Nanobody variants against the pilus assembly protein PilZ

The target is PilZ from Pseudomonadota, possibly a single domain of the protein: MIDNKRRHPRLKHRAKIRMTVPASAVAVVVDMRDFSETGLFLLCANELIPPIGAVVEVQTTEFDDAPIQTAIVVRVEPDVGFGLEFAAR

The starting design is a 122-residue nanobody: QVQLQESGGGLVQPGGSLRLSCAASGFTFSIAILSWVRQAPGEGREWVSRIMLTLGLRYYADSVKGRFTIARDNVKNTLYLLMDSLKSDDTAVYYCARQLRASDDNDIYDYWGQGTQVTVSS

Modelled complex:
């Protein structure tokens, strides 16, 4: 029997986020682990994590012409990823 | 001050359609995370759909994918749930809720509307 009739989104329903570091023109597509009104957390290998304070752009890859948001790296979790706060909205 | 007011529920036959509305006030609509959550008689609340307005991300429970569409009107500060191909299992009170955080481990809601009844029966 299914455990408690899954009431939450499964991991595979996470968004794929294009993260671009404009200063270096680096772009990667990564999974978003969680989000809030003020920011989001992206799953990423250590070598791709920007330094705290870096300004990046994020955009969902789920549809064309999705809004691009500027964000700032505010938190790093080694071997897991990094957290962003949206800069201006 | 935060207010969420649902409307548009009613009685519909199986296979029918309804559009639910949630009028929102008392917070900045364009940056919110908003969800539809339903509760059938004698059951717990079941998450149905979510929109993260900042990135335009839309999510759906497996039970409603392909049949329900979440939408918004940022001018009217109104969230919609467009329900097609309704089944008896969709009978429930539907709530609009503001969500503080969405993650694999925990969904946290801070404000709820009063709900609107949807009844699907022949």
């Amino acid at each position: 029997m299914i455990d408690n009739k899954r009431r939450h989104p499964r991991l595979k329903h996470r968004a794929k986020i294009r993260m671009t570091v404009p200063a270096s023109a680096v772009a990667v597509v990564v999974d978003m682990r969680d989000f809030s009104e003020t920011g989001l957390f992206l799953l990423c290998a250590n070598e791709l994590i920007p330094p705290i304070g870096a300004v990046v752009e994020v955009q969902t890859t789920e549809f064309d012409d999705a809004p691009i948001q500027t964000a700032i790296v505010v938190r790093v979790e080694p071997d897991v990823g990094f957290g962003l706060e949206f800069a201006a909205r | 001050q935060v207010q969420l007011q649902e409307s548009g529920g009613g009685l519909v036959q199986p296979g029918g359609s309804l559009r639910l509305s949630c009028a929102a006030s008392g917070f900045t609509f364009s940056i919110a995370i908003l969800s539809w959550v339903r509760q059938a008689p004698g059951e717990g609340r079941e998450w149905v759909s979510r929109i993260m307005l900042t990135l335009g991300l839309r999510y759906y429970a497996d039970s409603v994918k392909g049949r329900f569409t979440i939408a918004r009107d940022n001018v009217k500060n109104t969230l919609y749930l467009l329900m097609d191909s309704l089944k008896s299992d969709d009978t429930a009170v539907y709530y609009c809720a503001r969500q503080l955080r969405a993650s694999d481990d925990n969904d946290i809601y801070d404000y709820w509307g009063q709900g609107t009844q949807v009844t699907v029966s022949s």

The site on PilZ spans strands and loops. It combines hydrophobic side chains, including Met32, Phe35, Val58, Phe63 and Phe86, with charged ones, including Arg10, Lys12, Arg14 and Glu37. Numbering is sequential along each chain, and residues below belong to the nanobody unless assigned to the target. All structures and binding effects come from computation, not experiment.

The first mutant is Thr54Ala + Gly56Asp, in CDR2. Thr54 rests on target Gln69 and Phe86 and hydrogen-bonds to target Arg89, while Gly56 only grazes target Phe63 and Pro67. Versus the starting design, the pair is predicted to bind better and is kept. Ala54 stays on target Phe86 and makes a backbone hydrogen bond to target Gln69, Asp56 lies against target Phe63 and Pro67, and CDR3 engages target Glu37. Filling space beside position 56 may help, although neither substitution is tested alone.

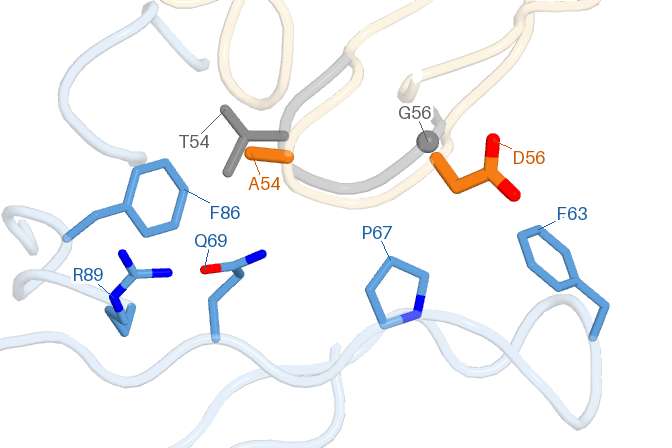
Thr54Ala + Gly56Asp near target Phe63, Pro67, Gln69 and Phe86, with old side chains gray, new ones orange and target residues blue. These views use one predicted model apiece and draw its polar contacts as dashes; the text goes by what most predictions agree on, which may be fewer bonds.

Leu57Ile alters a CDR2 residue touching target Ala15, Met32 and Thr60. Predicted binding improves relative to the best design so far, and Ile57 is carried forward. Its partners are the same, so the contacts do not explain the gain; a β-branched side chain may simply fit better.

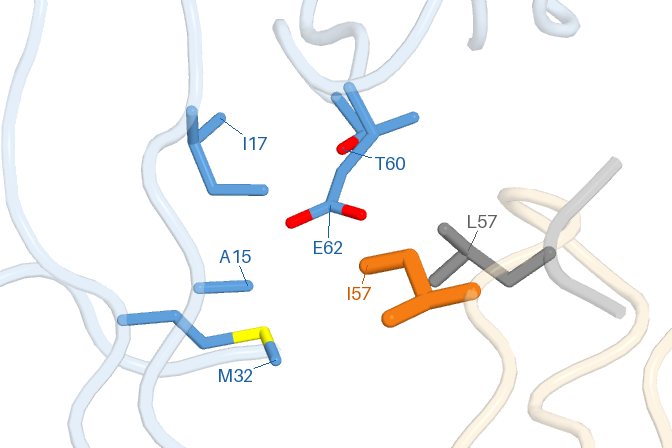
Leu57Ile near target Ala15, Met32 and Thr60.

Leu55Phe + Ala102Ser replaces a leucine seated among target Val58, Gln69 and Phe86, and a CDR3 alanine that touches target His13 and pairs backbones with target Phe35. The computed verdict is greatly reduced binding, and the pair is dropped. The mutant cannot be placed reliably on the target, so crowding by the larger ring is only a conjecture.

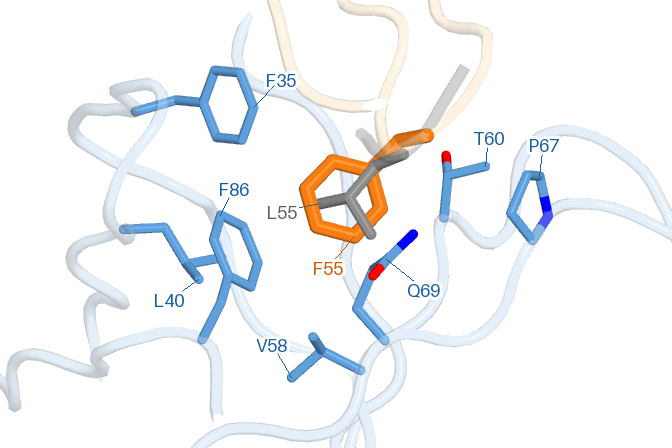
Leu55Phe near target Val58, Gln69 and Phe86.

Ile31Ser + Tyr59Met changes a CDR1 contact with target Glu37 and Arg89, and a CDR2 tyrosine that lies on target His13 and Phe35 and hydrogen-bonds to the former's backbone. Versus the best design so far, the pair is predicted to bind better and is kept. Ser31 scarcely reaches target Glu37, while Met59 stays on target Phe35. The nanobody shifts, bringing Arg50 onto that ring and releasing CDR3 from target Glu37. Better seating around the ring may account for the gain.

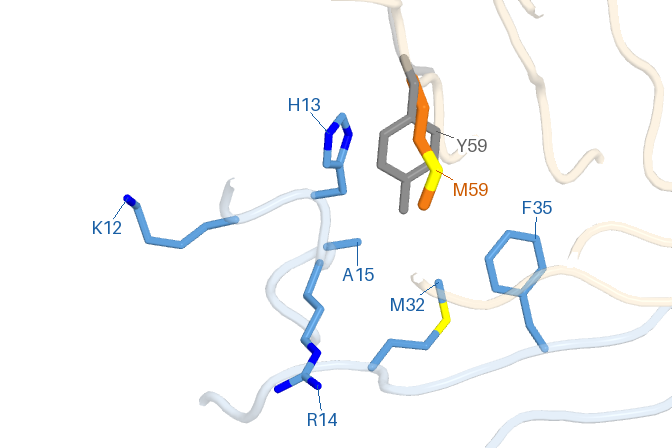
Tyr59Met near target His13 and Phe35.

Arg50Asp + Ile57Met alters the CDR2 arginine on target Phe35 and the isoleucine on target Ala15, Met32 and Thr60. Predicted binding weakens sharply, and both are discarded. Asp50 forms a salt bridge with target Lys12, and Met57 trades target Ala15 for target Phe35. The new charge pair apparently cannot replace the original packing.

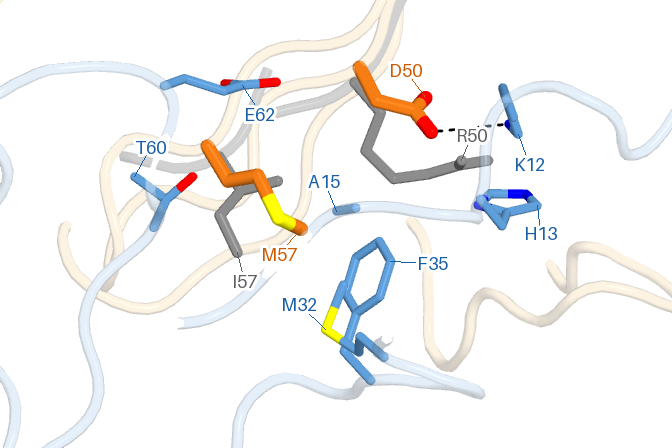
Arg50Asp + Ile57Met near target Lys12, Ala15, Met32 and Phe35.

Ser103Trp + Asp104Trp replaces CDR3 residues that touch target Asp34 and form a salt bridge with target Arg14, respectively. The computed verdict is much poorer binding, so neither is kept. Trp103 makes a backbone hydrogen bond to target Arg10, and Trp104 leans on target Leu11, probably a poor exchange for the salt bridge.

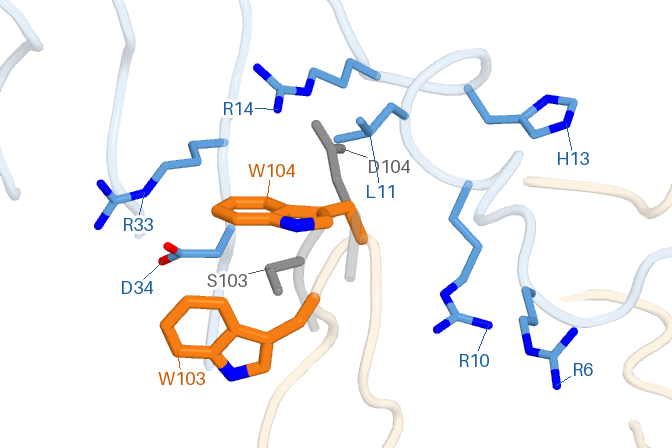
Ser103Trp + Asp104Trp near target Arg10, Leu11, Arg14 and Asp34.

Ile33Gln + Ser103Asn changes a CDR1 residue on target Phe35 and Ser36, and the serine beside target Asp34. Versus the best design so far, this mutant is predicted to bind far worse and is dropped. Both positions keep their partners, and Gln33 adds contact with target Glu37 and a hydrogen bond to the backbone of target Ser36. The contacts leave the loss unexplained, though burying an amide against an aromatic ring could be costly.

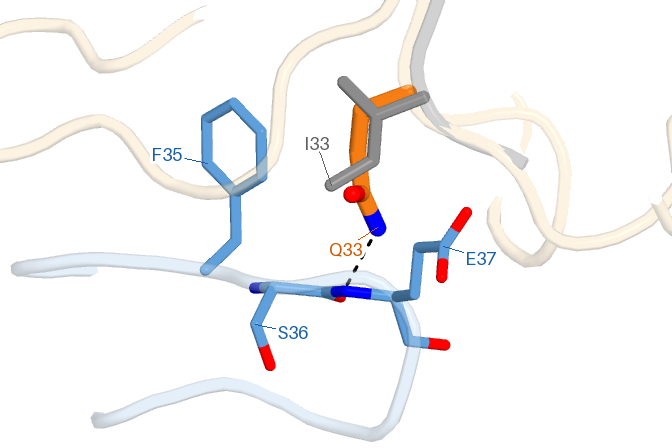
Ile33Gln near target Phe35, Ser36 and Glu37.

Ala102Asn + Asp104Trp alters the backbone partner of target Phe35 and the charge partner of target Arg14. Predicted binding falls steeply, and the pair is rejected. Asn102 preserves the backbone hydrogen bond, while Trp104 spreads over target Arg10, Leu11 and Arg14. The missing negative charge is again a plausible cause.

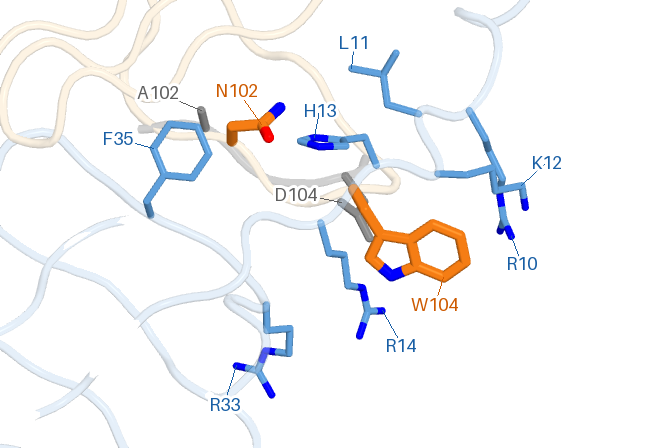
Ala102Asn + Asp104Trp near target Arg10, Leu11, Arg14 and Phe35.

Arg50Gln + Arg58Trp removes one arginine lying on target Phe35 and another with no stable contact. The computed verdict is greatly reduced binding, and both arginines stay. The nanobody moves, Gln50 only brushes target Arg10 and Phe35, and Trp58 reaches target Phe63. As with Asp50, a shorter side chain may cover target Phe35 less well.

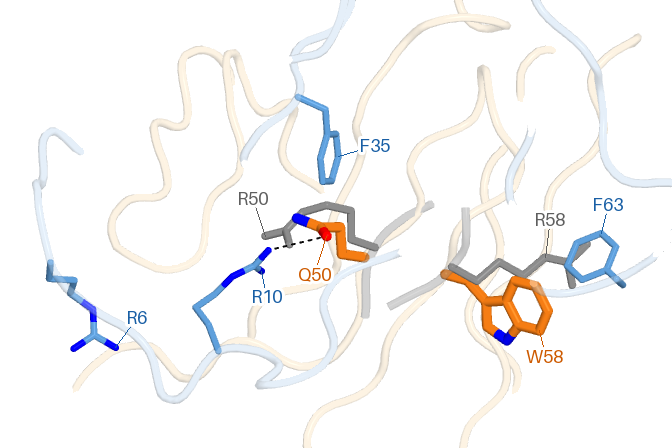
Arg50Gln + Arg58Trp near target Arg10, Phe35 and Phe63.

Ser31Thr + Ala54Thr changes the serine grazing target Glu37 and the alanine beside target Gln69 and Phe86. Versus the best design so far, the pair is predicted to bind better and is adopted. Thr31 hydrogen-bonds to target Glu37, and the restored Thr54 rests against target Gln69 and Phe86. Either may contribute, and the result suggests that the first mutant's gain owes more to Asp56 than to Ala54.

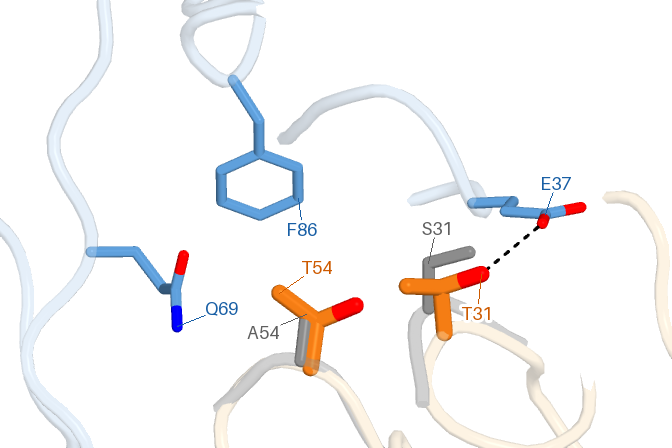
Ser31Thr + Ala54Thr near target Glu37, Gln69 and Phe86.

Asp104Trp alone replaces the aspartate that now touches target Lys12 as well as pairing with target Arg14. Predicted binding weakens relative to the best design so far, and Asp104 stays. Trp104 contacts only target Leu11, which supports the inference that this basic loop prefers an acid to aromatic bulk.

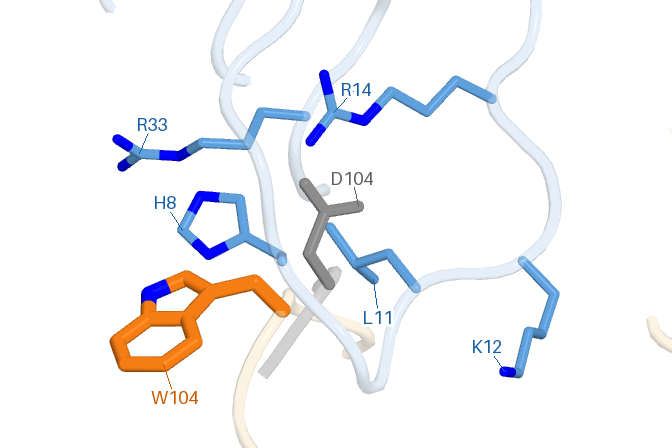
Asp104Trp near target Leu11, Lys12 and Arg14.

Leu55Trp enlarges the residue among target Val58, Gln69 and Phe86. The computed verdict is severely reduced binding, and leucine is retained. No reliable bound arrangement emerges, as with the Phe55 mutant, suggesting too little room here for an aromatic ring.

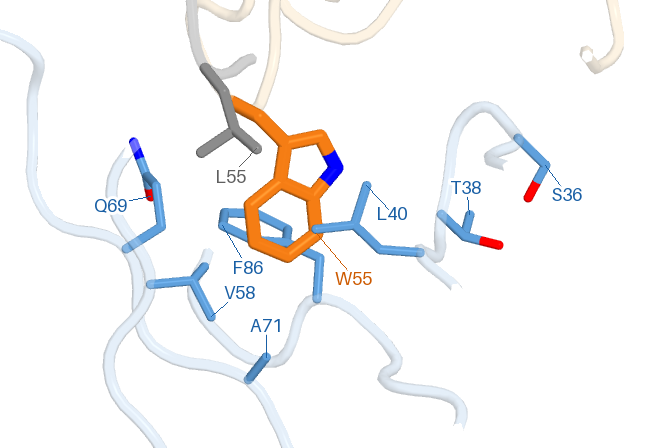
Leu55Trp near target Leu40, Val58, Gln69 and Phe86.

Asp107Arg reverses the charge of a CDR3 residue with no lasting target contact. Versus the best design so far, it is predicted to bind worse and is dropped. Arg107 also finds no partner, and Thr31 loses its hydrogen bond. Direct contacts explain little, but longer-range repulsion from target Arg10 and Lys12 is possible.

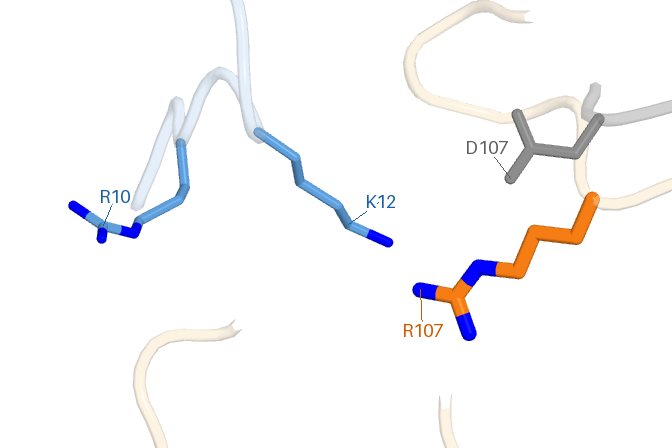
Asp107Arg with target Arg10 and Lys12.

Thr54His + Leu55Gln changes neighbors that share target Gln69 and Phe86, with the leucine also reaching target Val58. Predicted binding weakens greatly, and neither is kept. In a shifted complex, His54 only skims target Pro67 and Gln69, Gln55 lacks the contact with target Val58, and Ile57 leaves target Ala15. A polar amide probably suits the greasy surroundings of position 55 poorly, though His54 may share the blame.

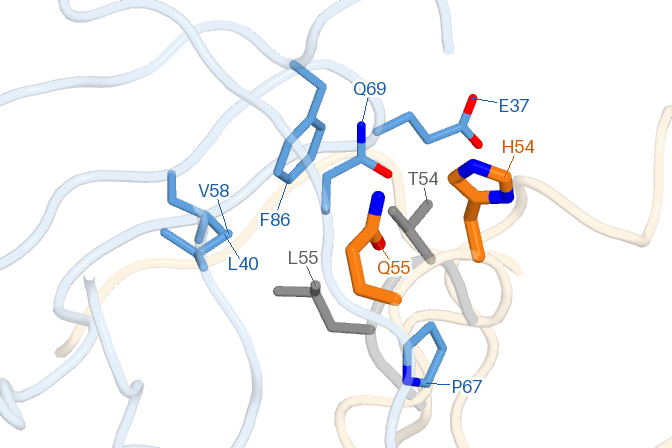
Thr54His + Leu55Gln near target Val58, Pro67, Gln69 and Phe86.

Thr54Ala + Asp104Glu trims the threonine on target Gln69 and Phe86 and lengthens the acid at target Lys12 and Arg14. The computed verdict is reduced binding, and the pair is discarded. Ala54 regains its backbone hydrogen bond, Glu104 keeps the salt bridge but leaves target Lys12, and the Thr31 hydrogen bond disappears. Looser packing at either substituted position could be responsible.

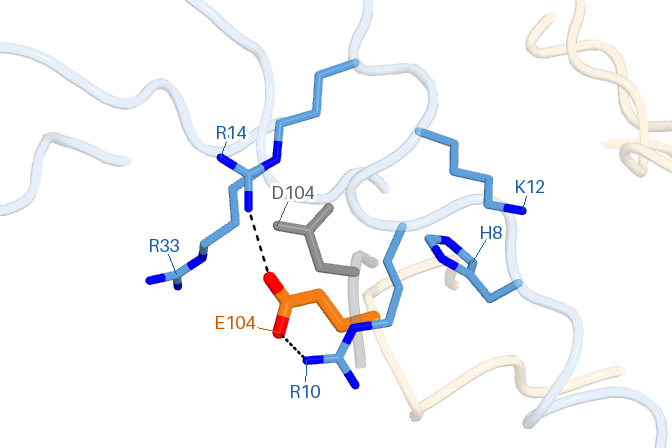
Asp104Glu near target Lys12 and Arg14.

Asp110Met replaces a CDR3 acid without a consistent target partner. Versus the best design so far, it is predicted to bind about equally well and is not adopted. Met110 likewise makes no stable contact. Target Glu37 loses its hydrogen bond to Thr31 but gains contact with Ile33 and a salt bridge with Arg98, changes that may offset each other.

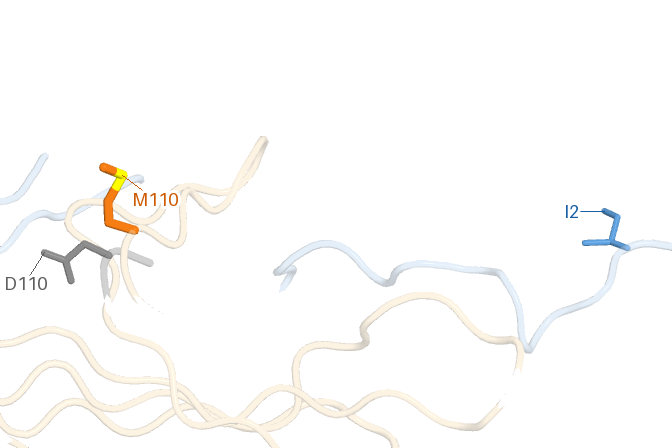
Asp110Met with target Ile2.

Thr54Trp + Asp105Lys alters the threonine on target Gln69 and Phe86 and a CDR3 acid with no regular contact. Predicted binding weakens, and the pair is dropped. Trp54 keeps both partners, adds a backbone hydrogen bond to target Gln69 and reaches target Arg89, while Lys105 stays free and Thr31 loses its hydrogen bond. Bulk at 54 or added positive charge in CDR3 may outweigh the new contacts.

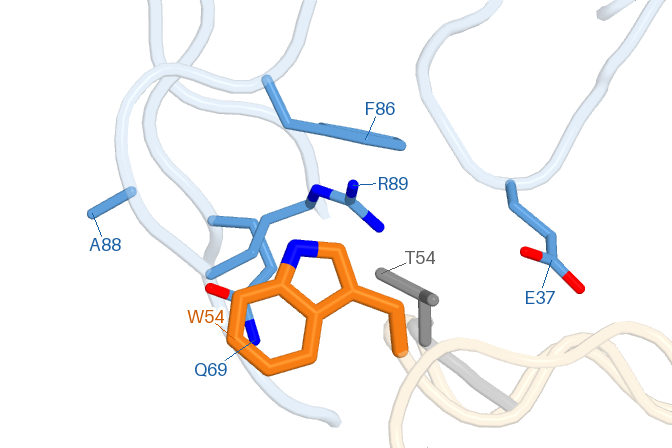
Thr54Trp near target Gln69, Phe86 and Arg89.

The best design overall carries Ile31Thr + Gly56Asp + Leu57Ile + Tyr59Met. Its interface is modelled with confidence, and it is predicted to bind far better than the start. Its sequence is: QVQLQESGGGLVQPGGSLRLSCAASGFTFSTAILSWVRQAPGEGREWVSRIMLTLDIRMYADSVKGRFTIARDNVKNTLYLLMDSLKSDDTAVYYCARQLRASDDNDIYDYWGQGTQVTVSS

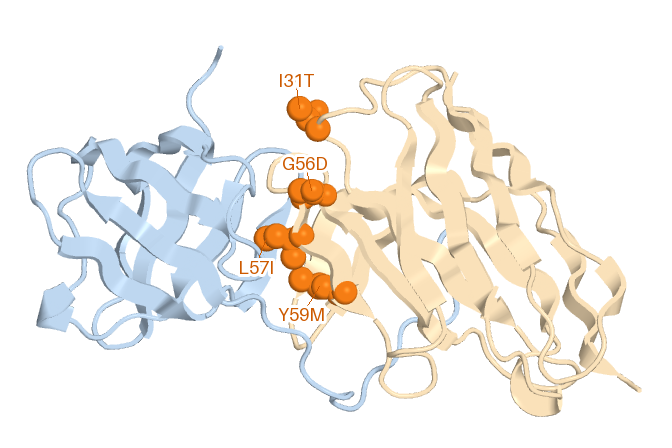
The final complex, with the target pale blue, the nanobody pale orange and side chains that differ from the start as orange spheres.

The predictions favor a binder that surrounds target Phe35 with Ile33, Met52, Met59 and the long side chain of Arg50, while Ala102 pairs with its backbone. They favor moderately sized aliphatic residues in CDR2, with Leu55 against target Val58 and Phe86, and Ile57 against target Ala15, Met32 and Thr60. Around these sit compact polar residues, Thr31, Thr54 and Asp56, although their support comes only from paired substitutions. A short acid at 104 is preferred opposite target Arg14. The predictions argue against tryptophan at 55 or 104 and arginine at 107 and, less directly, against phenylalanine at 55, glutamine at 33 or 55, large rings at 54 and shorter polar side chains at 50.